# Refining a nanobody against an Acidobacteriota response regulatory domain

The target is a response regulatory domain-containing protein from unclassified Acidobacteriota.

Target sequence: MKTILVVGRDWKFRALLRAQLLEEGYAALGFETLEEAAAQLVFDRKPAALVFDTTDALPGSFQAQLTALAERLPVLIATAADESLDAGRARLLRRPLRIEDVMAELRALLID

Starting nanobody, numbered sequentially along the chain: EVQLVESGGGLVQAGGSLRLSCVASGIISNSFLMAWYRQPPGNERDWVATIIRTWTVYADSVKGRFTVSRDNAKNTLYLQMNSLEPEDTATYYCWDRDRDIWGQGTLVTVSS

No binder here has been made or tested; all structures and binding effects are predictions.

## 1. Val57Lys

Val57, in the binder's CDR2, packs against target Glu35. Val57Lys is predicted to impair binding, so the starting nanobody remains the working design. The variant has no reliable pose. Lysine could in principle pair with the glutamate, but an opposite charge nearby does not guarantee a salt bridge.

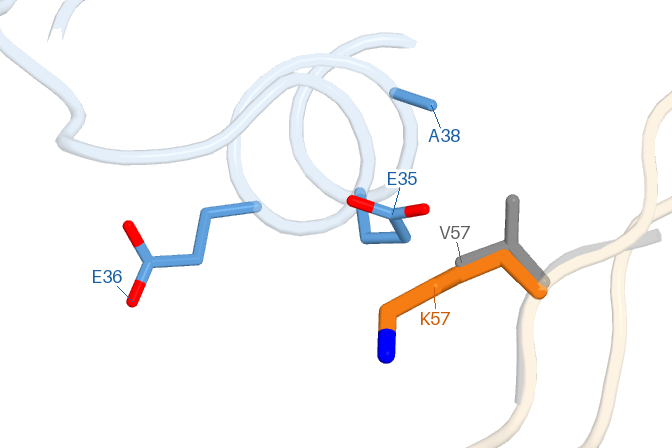
Val57Lys laid onto the earlier pose near target Glu35, Glu36 and Ala38, with the old side chain gray, the new one orange and target residues blue. The close-ups each come from a single predicted structure, whose polar contacts are dashed; a bond that most other predictions lack is treated as absent in the text.

## 2. Phe32Tyr

Phe32, in CDR1, lies against target Ala68, Leu69, Glu71 and Arg72. For Phe32Tyr, the predicted result is a loss of binding relative to the working design, and the change is dropped. Its placement is uncertain. The added hydroxyl may lack room or a hydrogen-bonding partner on this partly nonpolar helix face.

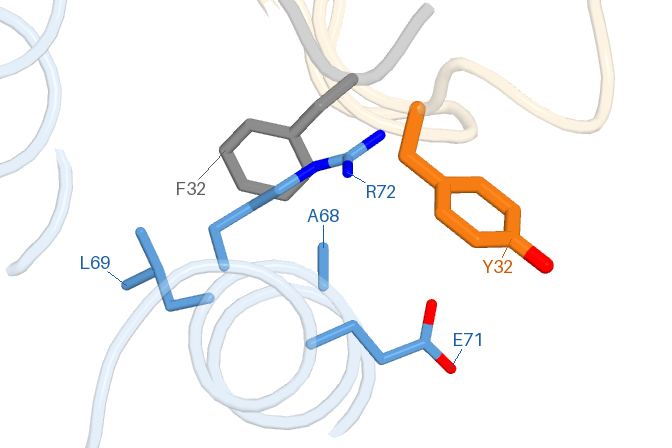
Phe32Tyr beside target Ala68, Leu69, Glu71 and Arg72.

## 3. Trp55Val

Trp55, in CDR2, spans target Leu34, Ala38, Gln65 and Leu69. Trp55Val is expected to make the binder looser and is not kept. No dependable complex emerges. Valine is hydrophobic too, but probably too small to cover the surface that an aromatic ring reaches.

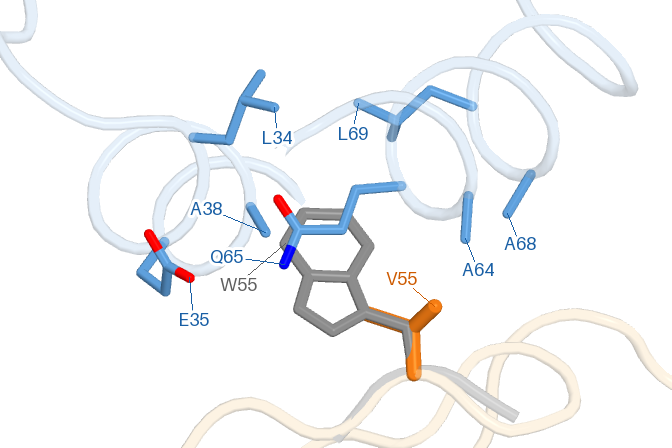
Trp55Val laid onto the earlier pose, with target Leu34, Ala38, Gln65 and Leu69.

## 4. Thr50Met

Thr50, in CDR2, packs against target Val42. Modelling Thr50Met suggests better binding, and the variant becomes the working design. Met50 keeps the Val42 contact and also reaches target Ala38. A longer, flexible, nonpolar side chain likely fits this hydrophobic stretch of helix better than a short one bearing a hydroxyl.

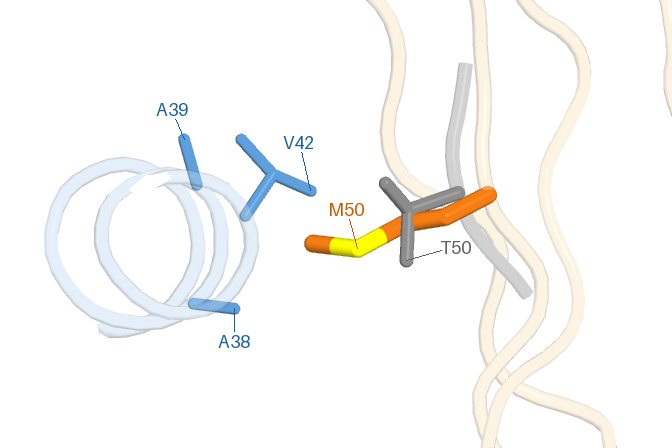
Thr50Met beside target Ala38, Ala39 and Val42.

## 5. Arg53Gly

Arg53, in CDR2, forms a salt bridge with target Glu71 but also sits near the like charge of target Arg72. Arg53Gly leaves the binder weaker in the prediction, so arginine stays. Gly53 makes no lasting contact, although the backbone of binder Asn30 gains a hydrogen bond to Arg72. Losing the salt bridge may cost more than relieving the repulsion returns.

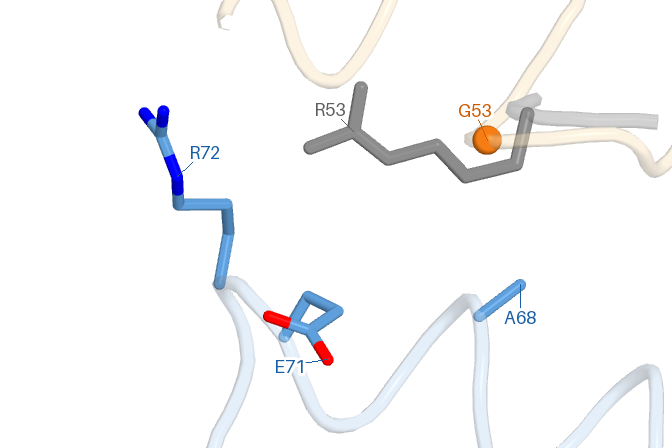
Arg53Gly near target Ala68, Glu71 and Arg72.

## 6. Leu33Gly

Leu33, in CDR1, rests on target Leu41. Given Leu33Gly, the variant is expected to fall far short of the working design and is discarded. It cannot be placed with confidence. Glycine removes the leucine-to-leucine packing and may also loosen the backbone next to binder Phe32.

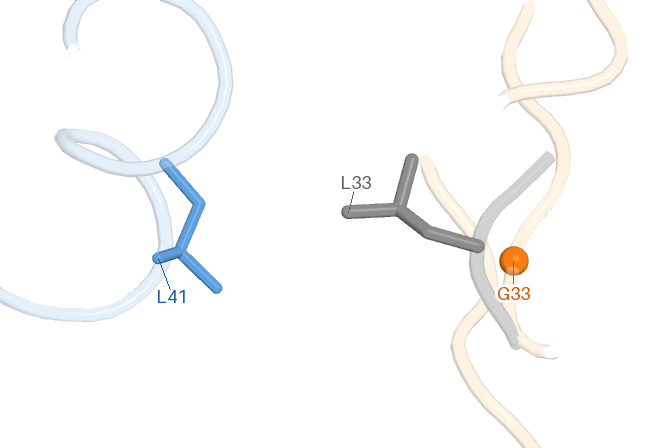
Leu33Gly laid onto the earlier pose beside target Leu41.

## 7. Arg53Asp

This change reverses the charge of binder Arg53, which pairs with target Glu71 close to Arg72. Arg53Asp is predicted to impair binding and is set aside. Asp53 forms a salt bridge with Arg72 and packs against it, Ala68 and Glu71. Elsewhere, binder Val57 gains target Ala38, while binder Phe32 loses Glu71. Either charge here meets both a partner and a like charge, and the contacts do not settle why arginine fares better.

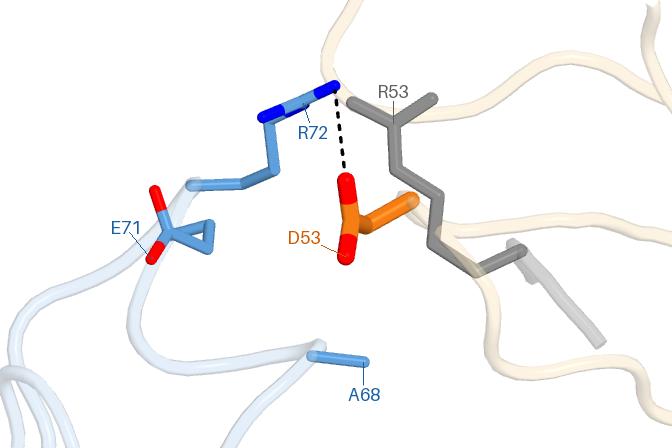
Arg53Asp beside target Ala68, Glu71 and Arg72.

## 8. Arg53Ile

Here a branched hydrocarbon replaces binder Arg53, the partner of target Glu71. The computed result for Arg53Ile is a large loss of binding, and the working design stands. No trustworthy pose is found. Isoleucine can pair with neither Glu71 nor Arg72, and like glycine and aspartate, it gives up a bridge to Glu71 that seems useful in this pose.

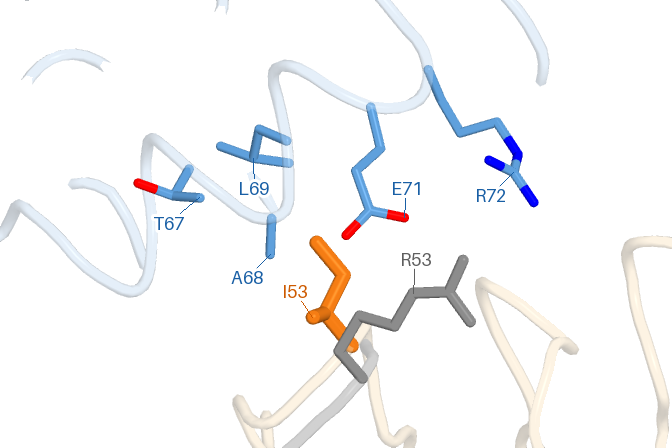
Arg53Ile laid onto the earlier pose, with target Ala68, Glu71 and Arg72.

## 9. Phe32Arg

In the working design, binder Phe32 contacts target Ala68, Glu71 and Arg72. Phe32Arg is expected to make the binder much looser, so phenylalanine stays. The variant's position on the target is unresolved. Arginine sacrifices the nonpolar ring and brings a positive charge close to Arg72, both plausible penalties.

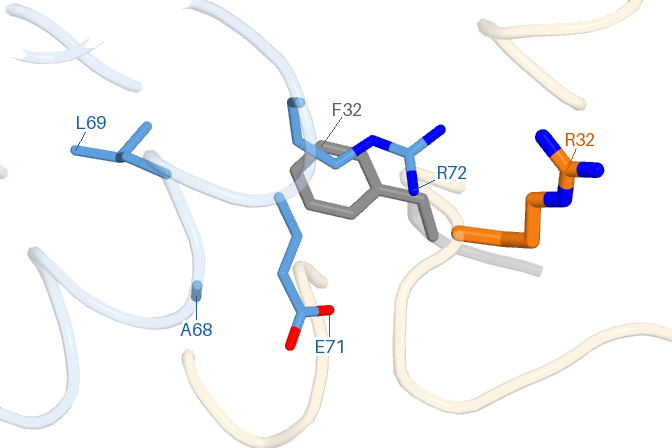
Phe32Arg beside target Ala68, Leu69, Glu71 and Arg72.

## 10. Ile52Val

Ile52, in CDR2, only grazes target Ala38, Leu41 and Ala68. Modelling Ile52Val suggests much poorer binding, and the change is dropped. There is no reliable pose, and such light contacts do not explain so large a cost for one methylene group. The side chain may help support the binder's own loops.

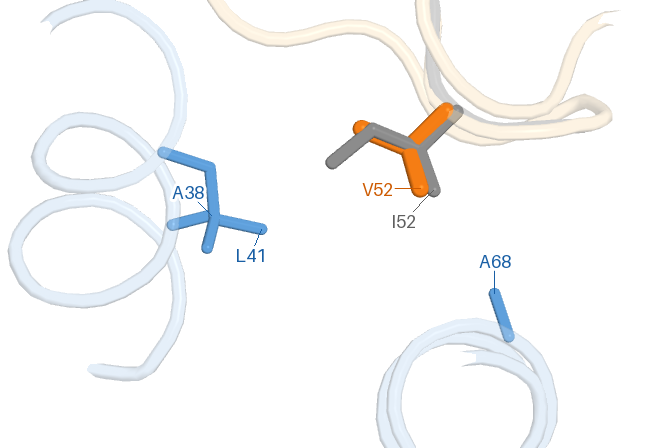
Ile52Val near target Ala38, Leu41 and Ala68.

## 11. Arg97Tyr

Arg97, in CDR3, hydrogen-bonds to the backbone of Arg45, in a target loop. Arg97Tyr leaves the binder stronger in the prediction and joins Met50 in the working design. Tyr97 still bonds to that backbone, adds a hydrogen bond from its own backbone to Arg45, and packs against the residue. A neutral ring probably suits the arginine better than a second positive charge does.

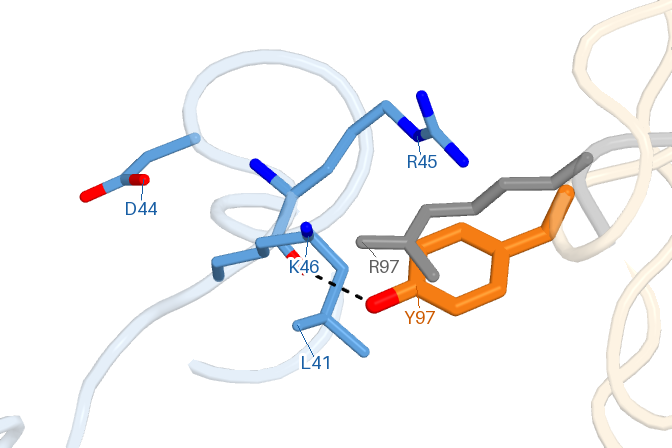
Arg97Tyr beside target Leu41, Asp44, Arg45 and Lys46.

## 12. Ile52Leu/Trp55Phe/Val57Lys

Three CDR2 residues change together. Ile52 brushes target Ala38 and Ala68; Trp55 covers target Leu34, Glu35, Ala38, Gln65 and Leu69; and Val57 packs against Glu35. Given all three changes, the variant is expected to surpass the working design, and all are carried forward.

The binder shifts on the target. Leu52 lightly meets Ala38 and Gln65, Phe55 packs against Glu35 and Glu36, and Lys57 just reaches Ala39. Elsewhere, binder Phe32 trades target Glu71 for Leu69, binder Trp47 trades target Ala39 for Phe43, binder Tyr97 gains target Arg72, and binder Met50 loses target Ala38. The benefit may come from this reseating, but no single change can be credited. Val57Lys was unfavorable alone in design 1, so its context appears to matter.

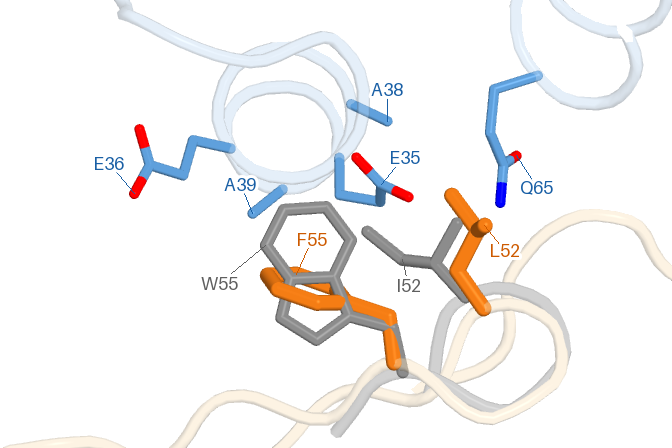
Trp55Phe and Ile52Leu near target Glu35, Glu36, Ala38 and Gln65, with the old binder laid onto the new pose.

## 13. Phe55Trp

Binder Phe55 now lies against target Glu35 and Glu36. Restoring tryptophan is predicted to make little difference, so Phe55 stays. Trp55 keeps both contacts and adds target Ala39. Either ring seems sufficient, which suggests that Trp55Phe was not the main source of the previous gain.

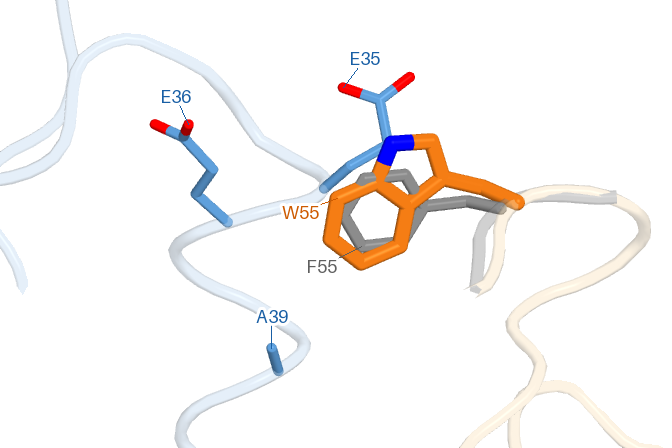
Phe55Trp beside target Glu35, Glu36 and Ala39.

## 14. Phe32Val

In the shifted pose, binder Phe32 touches target Ala38, Leu41, Ala68, Leu69 and Arg72, bridging two helices. For Phe32Val, the computed result is a large loss of binding, and the change is rejected. No convincing pose remains. Valine is probably too short to span the helices; together with tyrosine and arginine, it points to a need for a large, wholly nonpolar side chain.

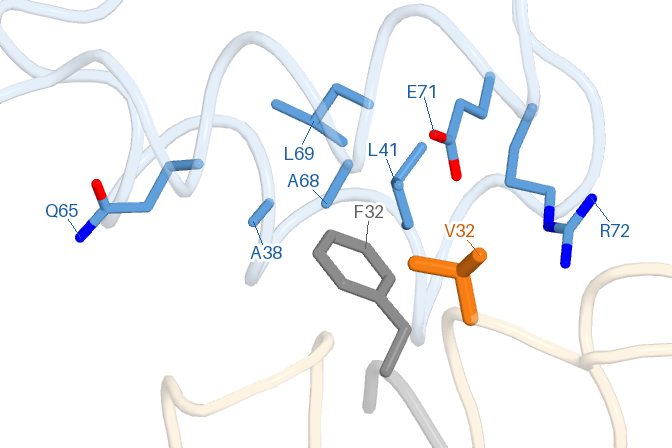
Phe32Val among target Ala38, Leu41, Ala68, Leu69 and Arg72.

## 15. Leu52Arg/Arg53Leu/Arg99Glu

All three binder residues make only glancing contacts: Leu52 with target Ala38 and Gln65, Arg53 with target Ala64, and CDR3 Arg99 with target Arg45. The combination is expected to make the binder much looser, and none of it is kept. The pose is uncertain. A charge at position 52 could be hard to accommodate near the nonpolar patch, but the three effects cannot be separated.

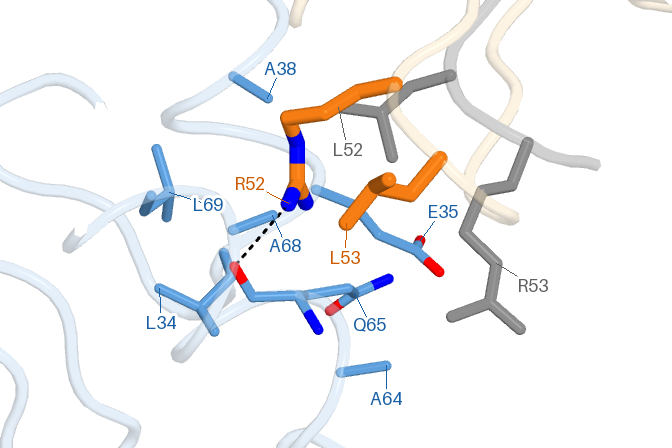
Leu52Arg and Arg53Leu near target Ala38, Ala64, Gln65 and Ala68.

## 16. Ala35His

Binder Ala35, in CDR1, sits at the edge of contact with target Val42. Modelling Ala35His suggests much poorer binding, so alanine stays. The variant finds no dependable placement. A bulky, polar ring may crowd Val42 and the binder side chains around it.

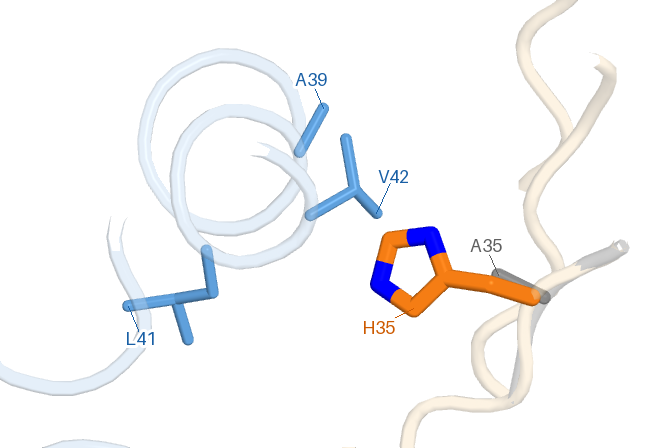
Ala35His laid onto the earlier pose near target Ala39, Leu41 and Val42.

## 17. Arg99Gln

Binder Arg99 makes only slight contact with target Arg45. Arg99Gln leaves the binder stronger in the prediction and enters the working design. Gln99 has no persistent target contact, so new packing does not explain the gain. Removing a positive charge near Arg45 may ease repulsion.

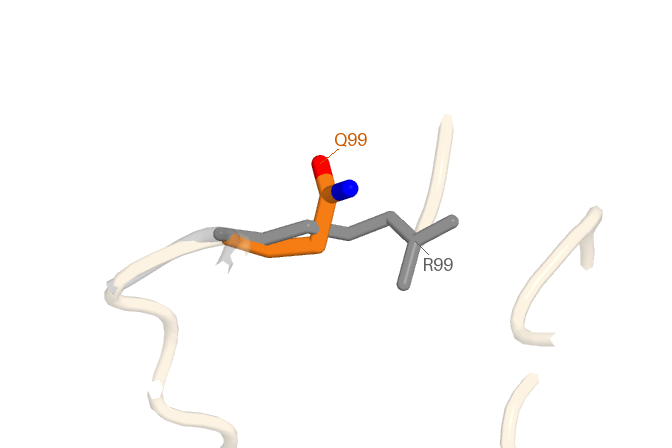
Arg99Gln, with no target residue close enough to be drawn.

## 18. Leu33Met/Tyr97Phe/Asp100Trp

Binder Leu33 packs against target Leu41 and Val42. Binder Tyr97 contacts target Leu41, Arg45 and Arg72 and hydrogen-bonds with Arg45, while CDR3 Asp100 packs against Arg45 and forms a salt bridge with it. Given these changes, the variant is expected to fall far short of the working design and is discarded.

The pose moves. On the target, Met33 meets Ala38 and Leu41, Phe97 meets Leu41, Leu69 and Arg72, and Trp100 meets Arg72. Binder Phe32 gains target Gln65 but loses Leu41 and Arg72, and binder Trp95 loses target Val42. Giving up the polar bonds to Arg45 is a plausible cause, though no change is isolated.

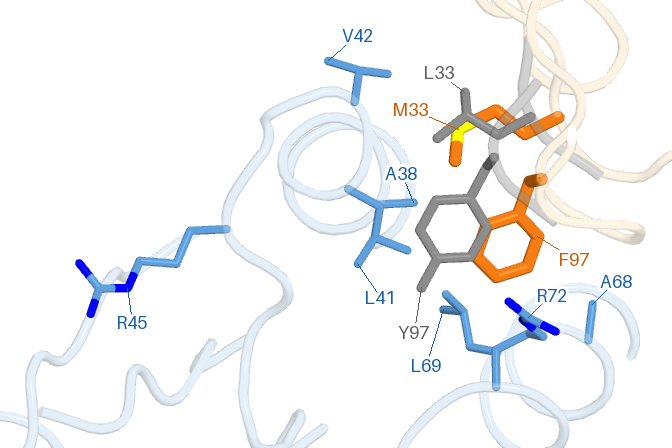
Tyr97Phe and Leu33Met among target Ala38, Leu41, Val42, Arg45, Leu69 and Arg72.

## The final design and what the target favors

The best overall is design 17, carrying Thr50Met/Ile52Leu/Trp55Phe/Val57Lys/Arg97Tyr/Arg99Gln. It is predicted to bind far better than the starting nanobody, with a confidently modelled interface.

Final sequence: EVQLVESGGGLVQAGGSLRLSCVASGIISNSFLMAWYRQPPGNERDWVAMILRTFTKYADSVKGRFTVSRDNAKNTLYLQMNSLEPEDTATYYCWDYDQDIWGQGTLVTVSS

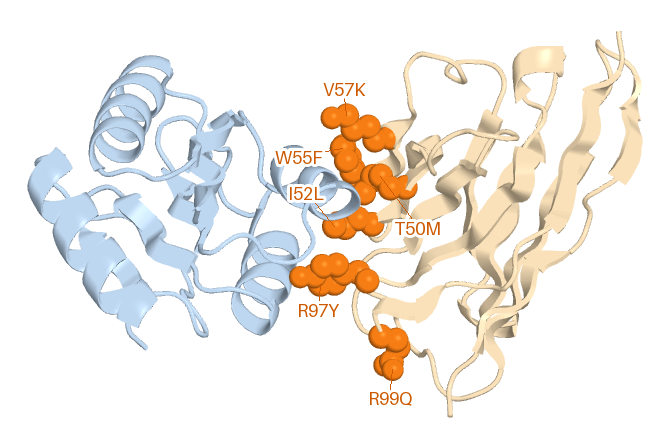
The final complex, with the target pale blue, the binder pale orange and side chains that differ from the start as orange spheres.

The predictions favor nonpolar cover for the target's two helices. Binder Phe32 spans target Leu41, Ala68, Leu69 and Arg72, and binder Leu33 covers target Leu41 and Val42. Binder Trp47, Met50 and Trp95 also gather around Val42, whose backbone hydrogen-bonds to binder Tyr37. Binder position 55 suits an aromatic ring against target Glu35.

At target Arg45 and Arg72, they favor neutral or acidic partners. Binder Tyr97 packs against both and hydrogen-bonds with Arg45, Asp98 forms a salt bridge with Arg72, and Asp100 forms one with Arg45. Neutral residues are preferred to arginine at binder positions 97 and 99.

The predictions disfavor shrinking binder positions 32, 33 or 52, valine at 55, polar groups at 32, bulk at 35, and probably stripping the polar bonds to target Arg45. They also favor keeping binder Arg53, although its salt bridge to target Glu71 belongs only to the earlier pose.